# A nanobody against ribonuclease VapC12

The binder covered a largely helical face of the actinomycete ribonuclease VapC12, where nonpolar side chains lay beside an exposed loop, with charged residues at the edges. All structures and outcomes here were computed predictions, and none was measured experimentally.

Target sequence: MIVLDASAAVELMLTTPAGAAVARRLRGETVHAPAHFDVEVIGAIRQAVVRQLISDHEGLVVVVNFLSLPVRRWPLKPFTQRAYQLRSTHTVADGAYVALAEGLGVPLITCDGRLAQSHGHNAEIELVA

Starting nanobody: QVQLVESGGGSVQAGGSLRLSCAASGRTSSIYAMAWFRQAPGKERENVAVIIISDGRAYYAESVKGRFTISRDNAKNTVYLQMNSLKPEDTAVYYCAALELPILRLSNENFYDYWGQGTQVTVSS

This is the structural model for those sequences.
């Protein structure tokens, strides 16, 4: 059981070299994310098209394929207070991932080195590169 | 856990045909796509064809388009590669592979979770 953040999901979905490491790390795991995960991933896919990392057509395909990724989504409300408590070192969006990982007692899988080096919380954050 | 077993390899003269089979067993309901890869001596392994298990959409490497056809029999958990108009450059070990995740670039071997042992295809002039 793991929590997956948007950075790792995007690397996976776009089949980058880091995405291959994410795929190996997810093998045999149940995957969890807070509800804003979907907006963050779709936003990152849009940005990948804007940056010409993928074509317009590829962006449409990736969005559809992302709907098939087996992830359990969690409502944000139970994690809002904890995410706010983490505000001095984390964005509220990142704080919700950390709060979910703390609440489930499972690792948070990320490709964001800044999040992986963060302190002031009880989550195990695992950088995958 | 999925196991893949290839069969149908062999020797054939140029212009001939072969049909490869890949039988999947175990937790086959988790499979999103199945693919054929091939590796010629001294070369890197390359994607030949991919099929999406749920709907049968198929994708081909440019070098085999119009000559090779990938198909599925979901009742038998088996995927086939019909190889027509074979050329000496098609000589390789052919590997079946299975993918669980619905990724963008289905030809990237690094994302495939399960692999068969391979079957030799030899095309003589």
């Amino acid at each position: 059981m793991i929590v997956l953040d948007a950075s790792a999901a995007v690397e996976l979905m776009l089949t980058t070299p880091a995405g291959a490491a994410v795929a190996r790390r997810l093998r045999g795991e149940t995957v969890h994310a807070p509800a804003h995960f979907d907006v963050e991933v779709i936003g990152a896919i849009r940005q990948a098209v804007v940056r010409q990392l993928i074509s317009d057509h590829e962006g449409l395909v990736v969005v559809v394929n992302f709907l098939s990724l087996p992830v359990r989504r969690w409502p944000l409300k139970p994690f809002t207070q904890r995410a706010y408590q983490l505000r001095s070192t984390h964005t509220v969006a990142d704080g919700a991932y950390v709060a979910l990982a703390e609440g489930l007692g499972v690792p948070l899988i990320t490709c964001d080195g800044r999040l992986a080096q963060s302190h002031g919380h009880n989550a195990e954050i695992e950088l995958v590169a | 856990q999925v196991q893949l077993v290839e069969s149908g390899g062999g020797s054939v003269q140029a212009g001939g045909s072969l049909r490869l089979s890949c039988a999947a067993s175990g937790r086959t309901s988790s499979i999103y796509a199945m693919a054929w890869f091939r590796q010629a001596p001294g070369k890197e392994r390359e994607n030949v064809a991919v099929i999406i298990i749920s709907d049968g959409r198929a994708y081909y490497a440019e070098s085999v388009k119009g000559r090779f056809t990938i198909s599925r029999d979901n009742a038998k958990n088996t995927v086939y590669l019909q190889m027509n108009s074979l050329k000496p450059e098609d000589t390789a070990v052919y590997y079946c592979a299975a993918l669980e995740l619905p990724i963008l670039r289905l030809s990237n071997e690094n994302f495939y979770d399960y692999w068969g042992q391979g079957t030799q295809v030899t095309v003589s002039s």

Numbering ran sequentially along each chain, not by an antibody scheme. Mutations always refer to the binder, and the residues they touched belong to the target. The starting design made its contacts through CDR3. Each trial modified the incumbent, the best design so far, and was compared with it.

## CDR3 across the target's helices

Trial 1 introduced L101W and L104W. L101 had rested on target L12 and A23, while L104 had touched E58, V61 and V62 and shared a backbone hydrogen bond with M13. The variant was superior by the score and became the incumbent. W101 additionally reached L26, V31, L69 and P70, whereas W104 lost M13 and V61, and binder R105 lost its salt bridge to E58. The gain probably came from the large ring at 101 covering more nonpolar surface.

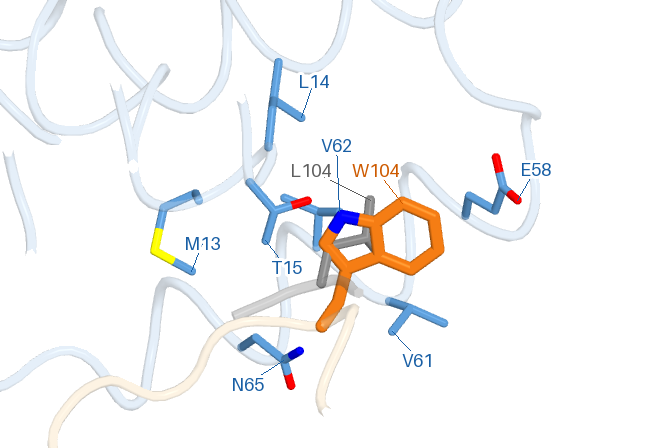
L104W near target M13, E58, V61 and V62, with the old side chain gray, the new one orange and target residues blue. Each close-up shows one of several predicted models, with close polar atoms joined by dashes; the text goes by what most predictions agree on, which may be fewer bonds.

Trial 2 paired R105Y, at a residue lying against target T15, with S107D, at one without a stable contact. It was far inferior by the score, and no reliable pose emerged. Removing a positive charge and adding a negative one may have been unfavorable near target E58.

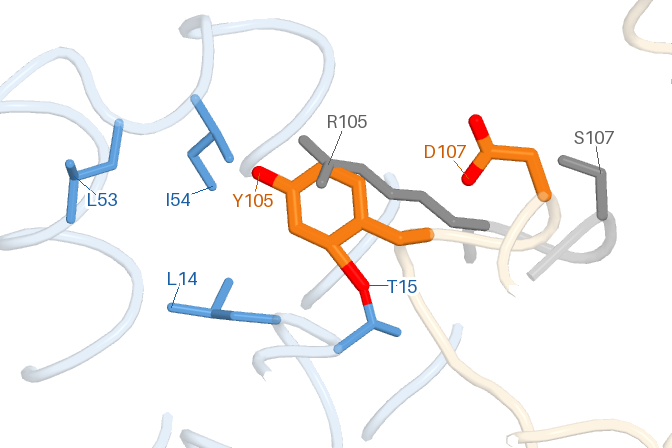
R105Y and S107D with target L14, T15 and I54.

In trial 3, E100N altered a residue hydrogen-bonded to the backbone of target G28, and W101D replaced the ring spanning L12 to P70. The score fell sharply, and the binder could not be placed with confidence. Aspartate was probably costly to bury on that nonpolar patch.

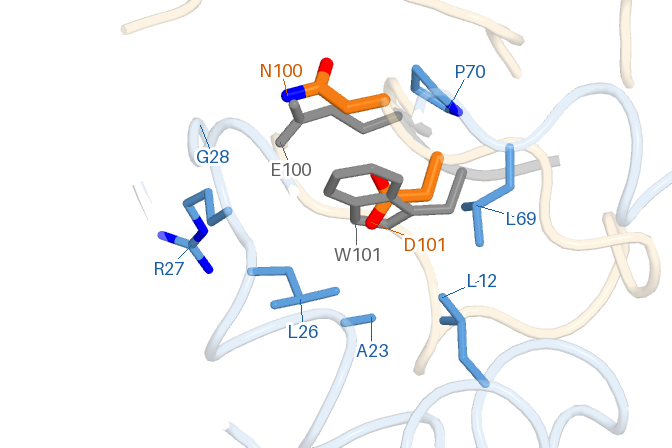
W101D and E100N, laid onto the earlier pose, with target L12, A23, G28 and L69.

Trial 4 combined W101I, W104L and R105Y, changing the contacts with the target's L12 patch, with E58 and V62, and with T15, respectively. The result was about level with the incumbent, which was retained. I101 reached only L12 and A23, but L104 made backbone hydrogen bonds to M13 and T15, and Y105 bonded to T15 and E58. Losses and gains plausibly cancelled. The tolerance of Y105 here cast suspicion on S107D in trial 2.

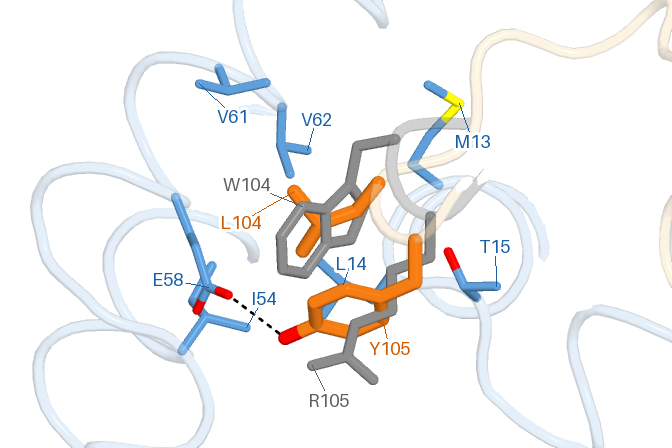
W104L and R105Y with target M13, T15, E58 and V62.

Trial 5 made S29D in CDR1 and R57S in CDR2, neither at a steady contact, together with W104L, at the residue touching target E58 and V62. Far superior by the score, this design became the incumbent. L104 regained V61 and bonded through its backbone to M13 and T15. Binder R105 recovered its E58 salt bridge, and both it and N108 engaged T15. Leucine apparently let the loop seat closely while W101 kept its patch. D29 and S57 made no steady contacts, so their contribution was unresolved.

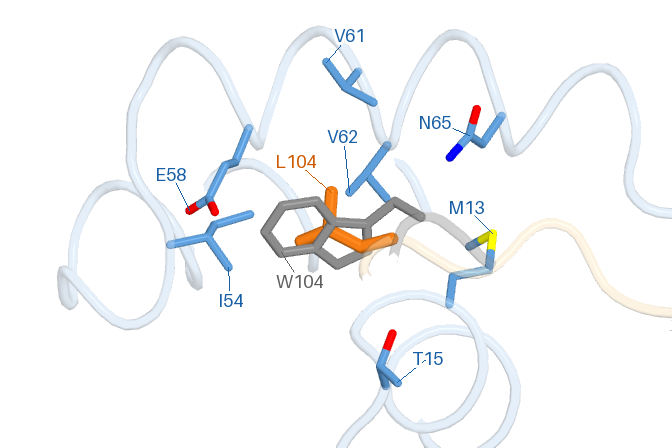
W104L with target M13, T15, E58, V61 and V62.

## The hydrophobic contacts and neighboring CDR1

Trial 6 tested Y32R, I103V and F111D. Y32 had grazed target N65 and S68, I103 had touched L12, and F111 had covered L12, T15, G19 and A20. The combination was far inferior by the score and gave no dependable pose. Replacing the phenyl ring with a carboxylate on an uncharged surface was the likeliest cause.

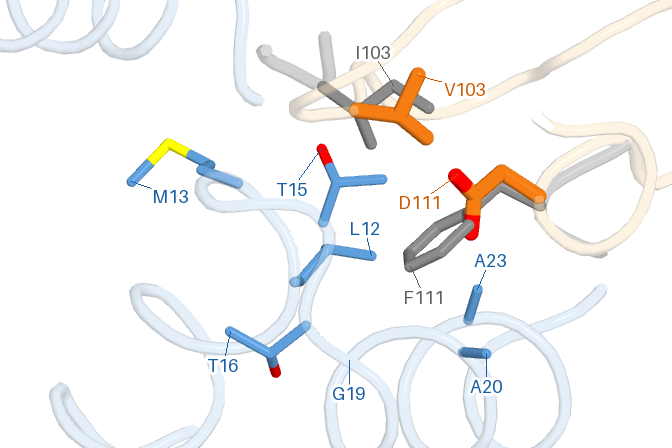
F111D and I103V, laid onto the earlier pose, with target L12, T15, G19 and A20.

Y32L and L104G followed in trial 7, changing the light contact with target N65 and S68 and the leucine seated on E58, V61 and V62. The score dropped steeply, and the pose became uncertain. Glycine offered no side chain to the valines and probably loosened the backbone that had bonded to M13 and T15.

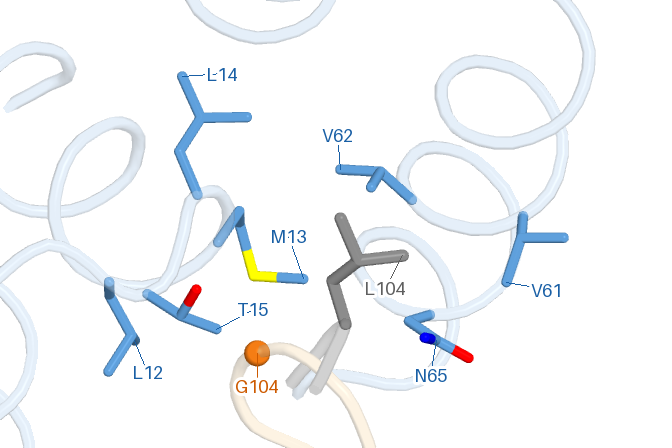
L104G with target M13, T15, V61 and V62.

Trial 8 joined Y32F, again beside target N65 and S68, to P102N, at the proline resting on N65, S68 and L69. This pair proved far inferior, with no convincing placement. Since Y32F removed only a hydroxyl, the loss of proline's rigidity and nonpolar ring seemed the stronger explanation.

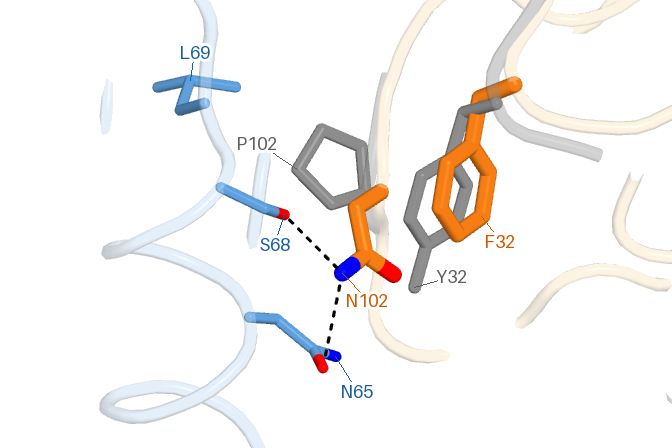
P102N and Y32F with target N65, S68 and L69.

Trial 9 comprised D29S, away from any steady contact, W101I, on the patch around target L12 and L69, and F111Y, against T15, G19 and A20. By the score it was far inferior, and its pose was unreliable. I101 had been compatible with a pose in trial 4, so the added hydroxyl at 111 may have fitted poorly against the helix, compounding the smaller side chain at 101.

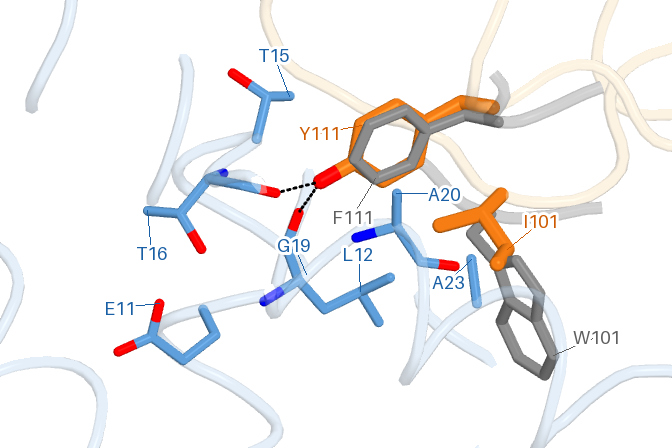
F111Y and W101I with target L12, T15, G19, A20 and A23.

In trial 10, P102I changed the contact with target N65, S68 and L69, N110H a marginal one with A20 and R24, and F111K the ring over G19 and A20. The variant fell far below the incumbent and lacked a credible pose. Either a freer backbone at 102 or a buried charge at 111 could have accounted for this.

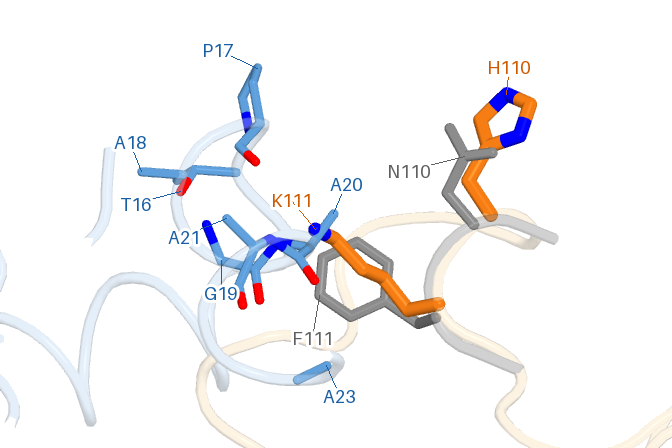
F111K and N110H, laid onto the earlier pose, with target G19, A20 and A23.

Trial 11 applied Y32T, at the fringe near target S68, and W101L, on the patch that included L26, V31 and P70. The outcome was far inferior by the score, without a trustworthy pose. Leucine had supported a pose in the starting design, so losing the aromatic ring at 32 probably contributed, perhaps by leaving CDR3 less supported.

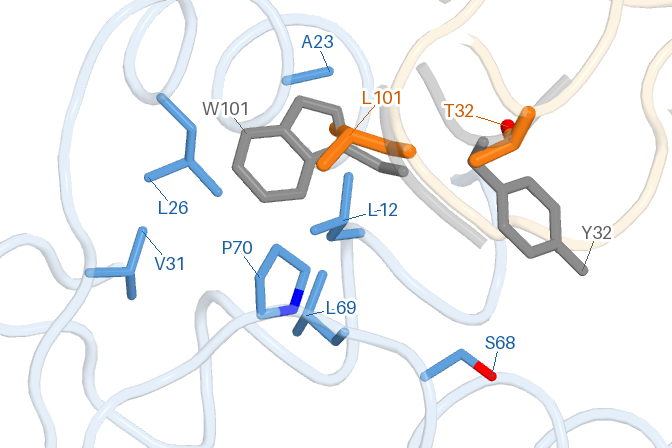
W101L and Y32T with target L12, L26, V31, S68 and P70.

## The middle of CDR3

Trial 12 combined I103E, at a residue touching target L12, with R105Y, at one bonded to T15 and salt-bridged to E58. It scored far lower, and no pose was well supported. Because Y105 had been accommodated in trial 4, a glutamate against nonpolar L12 was the more probable liability.

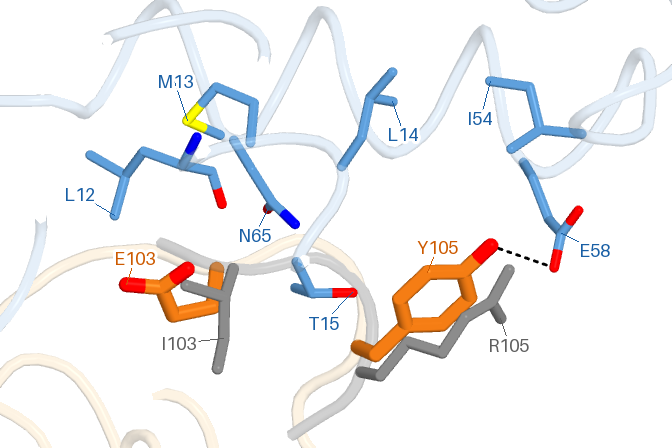
R105Y and I103E with target L12, T15 and E58.

W101Y, P102S and R105D made up trial 13, altering the contacts with the target's L12 patch, with N65, S68 and L69, and with T15 and E58. This set was far inferior and left the placement unresolved. A smaller ring, a more flexible backbone and a negative charge facing E58 were all plausible causes.

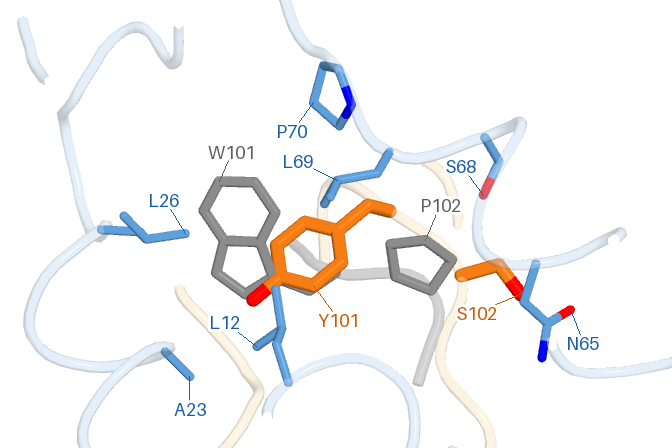
W101Y and P102S with target L12, L26, N65 and L69.

Trial 14 introduced L104V, at the residue bonded to target M13 and T15, and N110L, at one just brushing A20 and R24. The score marked it as far inferior. V104 touched V61, V62 and N65 but lost both backbone bonds, and binder R105 lost its own to T15, while L110 stayed peripheral. The shorter, β-branched valine probably pulled the loop out of register.

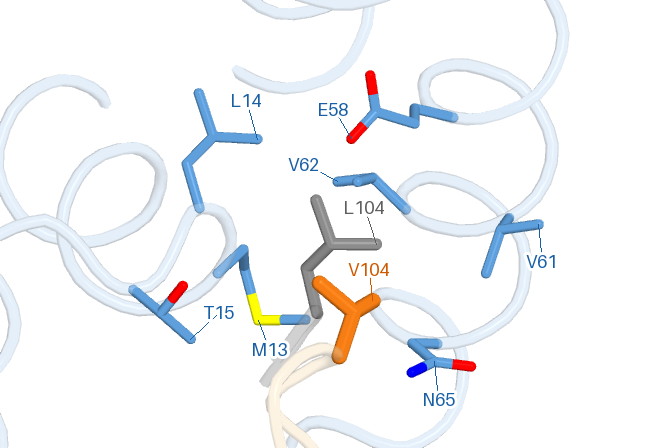
L104V with target M13, T15, V61, V62 and N65.

Trial 15 changed adjacent residues with P102V and I103P, the first lying on target N65, S68 and L69, the second on L12. A large fall in the score followed, along with loss of a reliable pose. Shifting the proline by one position likely reshaped the loop, even though both side chains remained nonpolar.

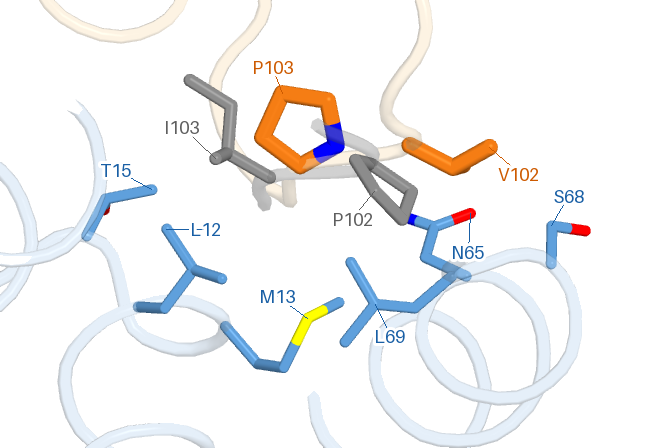
P102V and I103P with target L12, N65, S68 and L69.

## The edges at target R27 and T15

Trial 16 paired W101L, on the broad patch beside target L12, with D113L, at the aspartate salt-bridged to R27. The design was inferior by the score. L101 touched only L12 and A23, and L113 lay against R24 and R27 with no charge to pair. Both losses probably mattered, and binder L104 also lost its bond to T15.

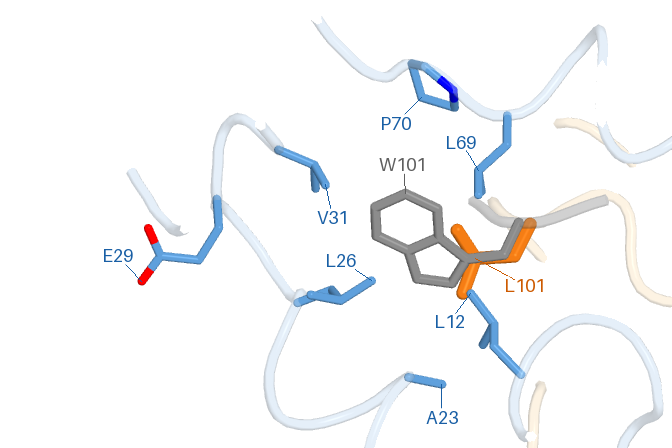
W101L with target L12, A23, L26, V31, L69 and P70.

In trial 17, N108Q lengthened a residue resting on target T15, and D113E lengthened the partner of R27. This variant also proved inferior. Q108 only skimmed T15, and E113 touched R27 without a salt bridge. Binder L104 and R105 lost their backbone bonds to T15, although R105 formed other bonds to L14 and T15. Side-chain length apparently mattered even with the chemistry conserved.

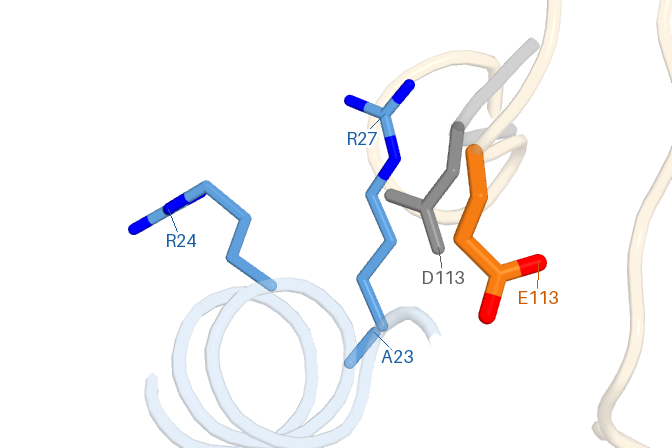
D113E with target A23, R24 and R27.

Trial 18 combined E100F, at a residue only lightly touching target R27 and G28, with R105Y, at the arginine engaging T15 and E58. It was superior by the score and replaced the incumbent. Y105 kept the backbone bond to T15 and both lay against and hydrogen-bonded to E58, while binder I103 regained T15. Tyrosine plausibly traded the salt bridge for broader packing. F100 made no steady contact, so the contacts did not explain any part it played.

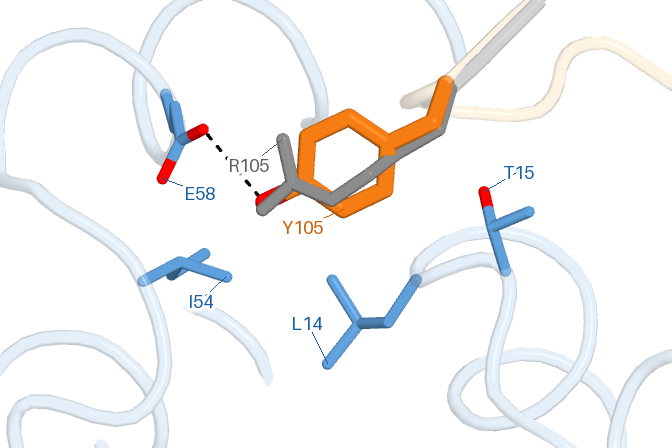
R105Y with target L14, T15, I54 and E58.

## What the target's surface favored

The best design overall came from trial 18 and carried S29D, R57S, E100F, L101W and R105Y. It was far superior to the start by the score, with a confidently predicted interface.

Final nanobody: QVQLVESGGGSVQAGGSLRLSCAASGRTDSIYAMAWFRQAPGKERENVAVIIISDGSAYYAESVKGRFTISRDNAKNTVYLQMNSLKPEDTAVYYCAALFWPILYLSNENFYDYWGQGTQVTVSS

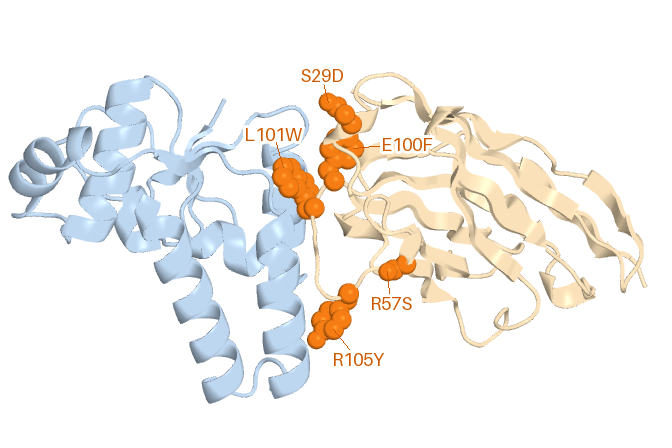
The final complex, with the target pale blue, the binder pale orange and side chains that differ from the start as orange spheres.

The predictions favored a hydrophobic CDR3 with a well-defined backbone. Binder position 101 was best served by tryptophan, spanning target L12, A23, L26, V31, L69 and P70. Leucine suited 104, covering V61 and V62 while its backbone bonded to M13 and T15. P102 on L69, I103 on L12 and F111 against G19 and A20 completed the core. At the edges, the models favored tyrosine or arginine at 105 for E58, asparagine at 108 for T15, aspartate at 113 for R27, and retention of Y32 near S68.

Because mutations were always tested in groups, individual effects remained inferences. On that basis, the predictions argued against charges at 101, 103 or 111, acids at 105 or 107, replacement of P102, and glycine, valine or tryptophan at 104.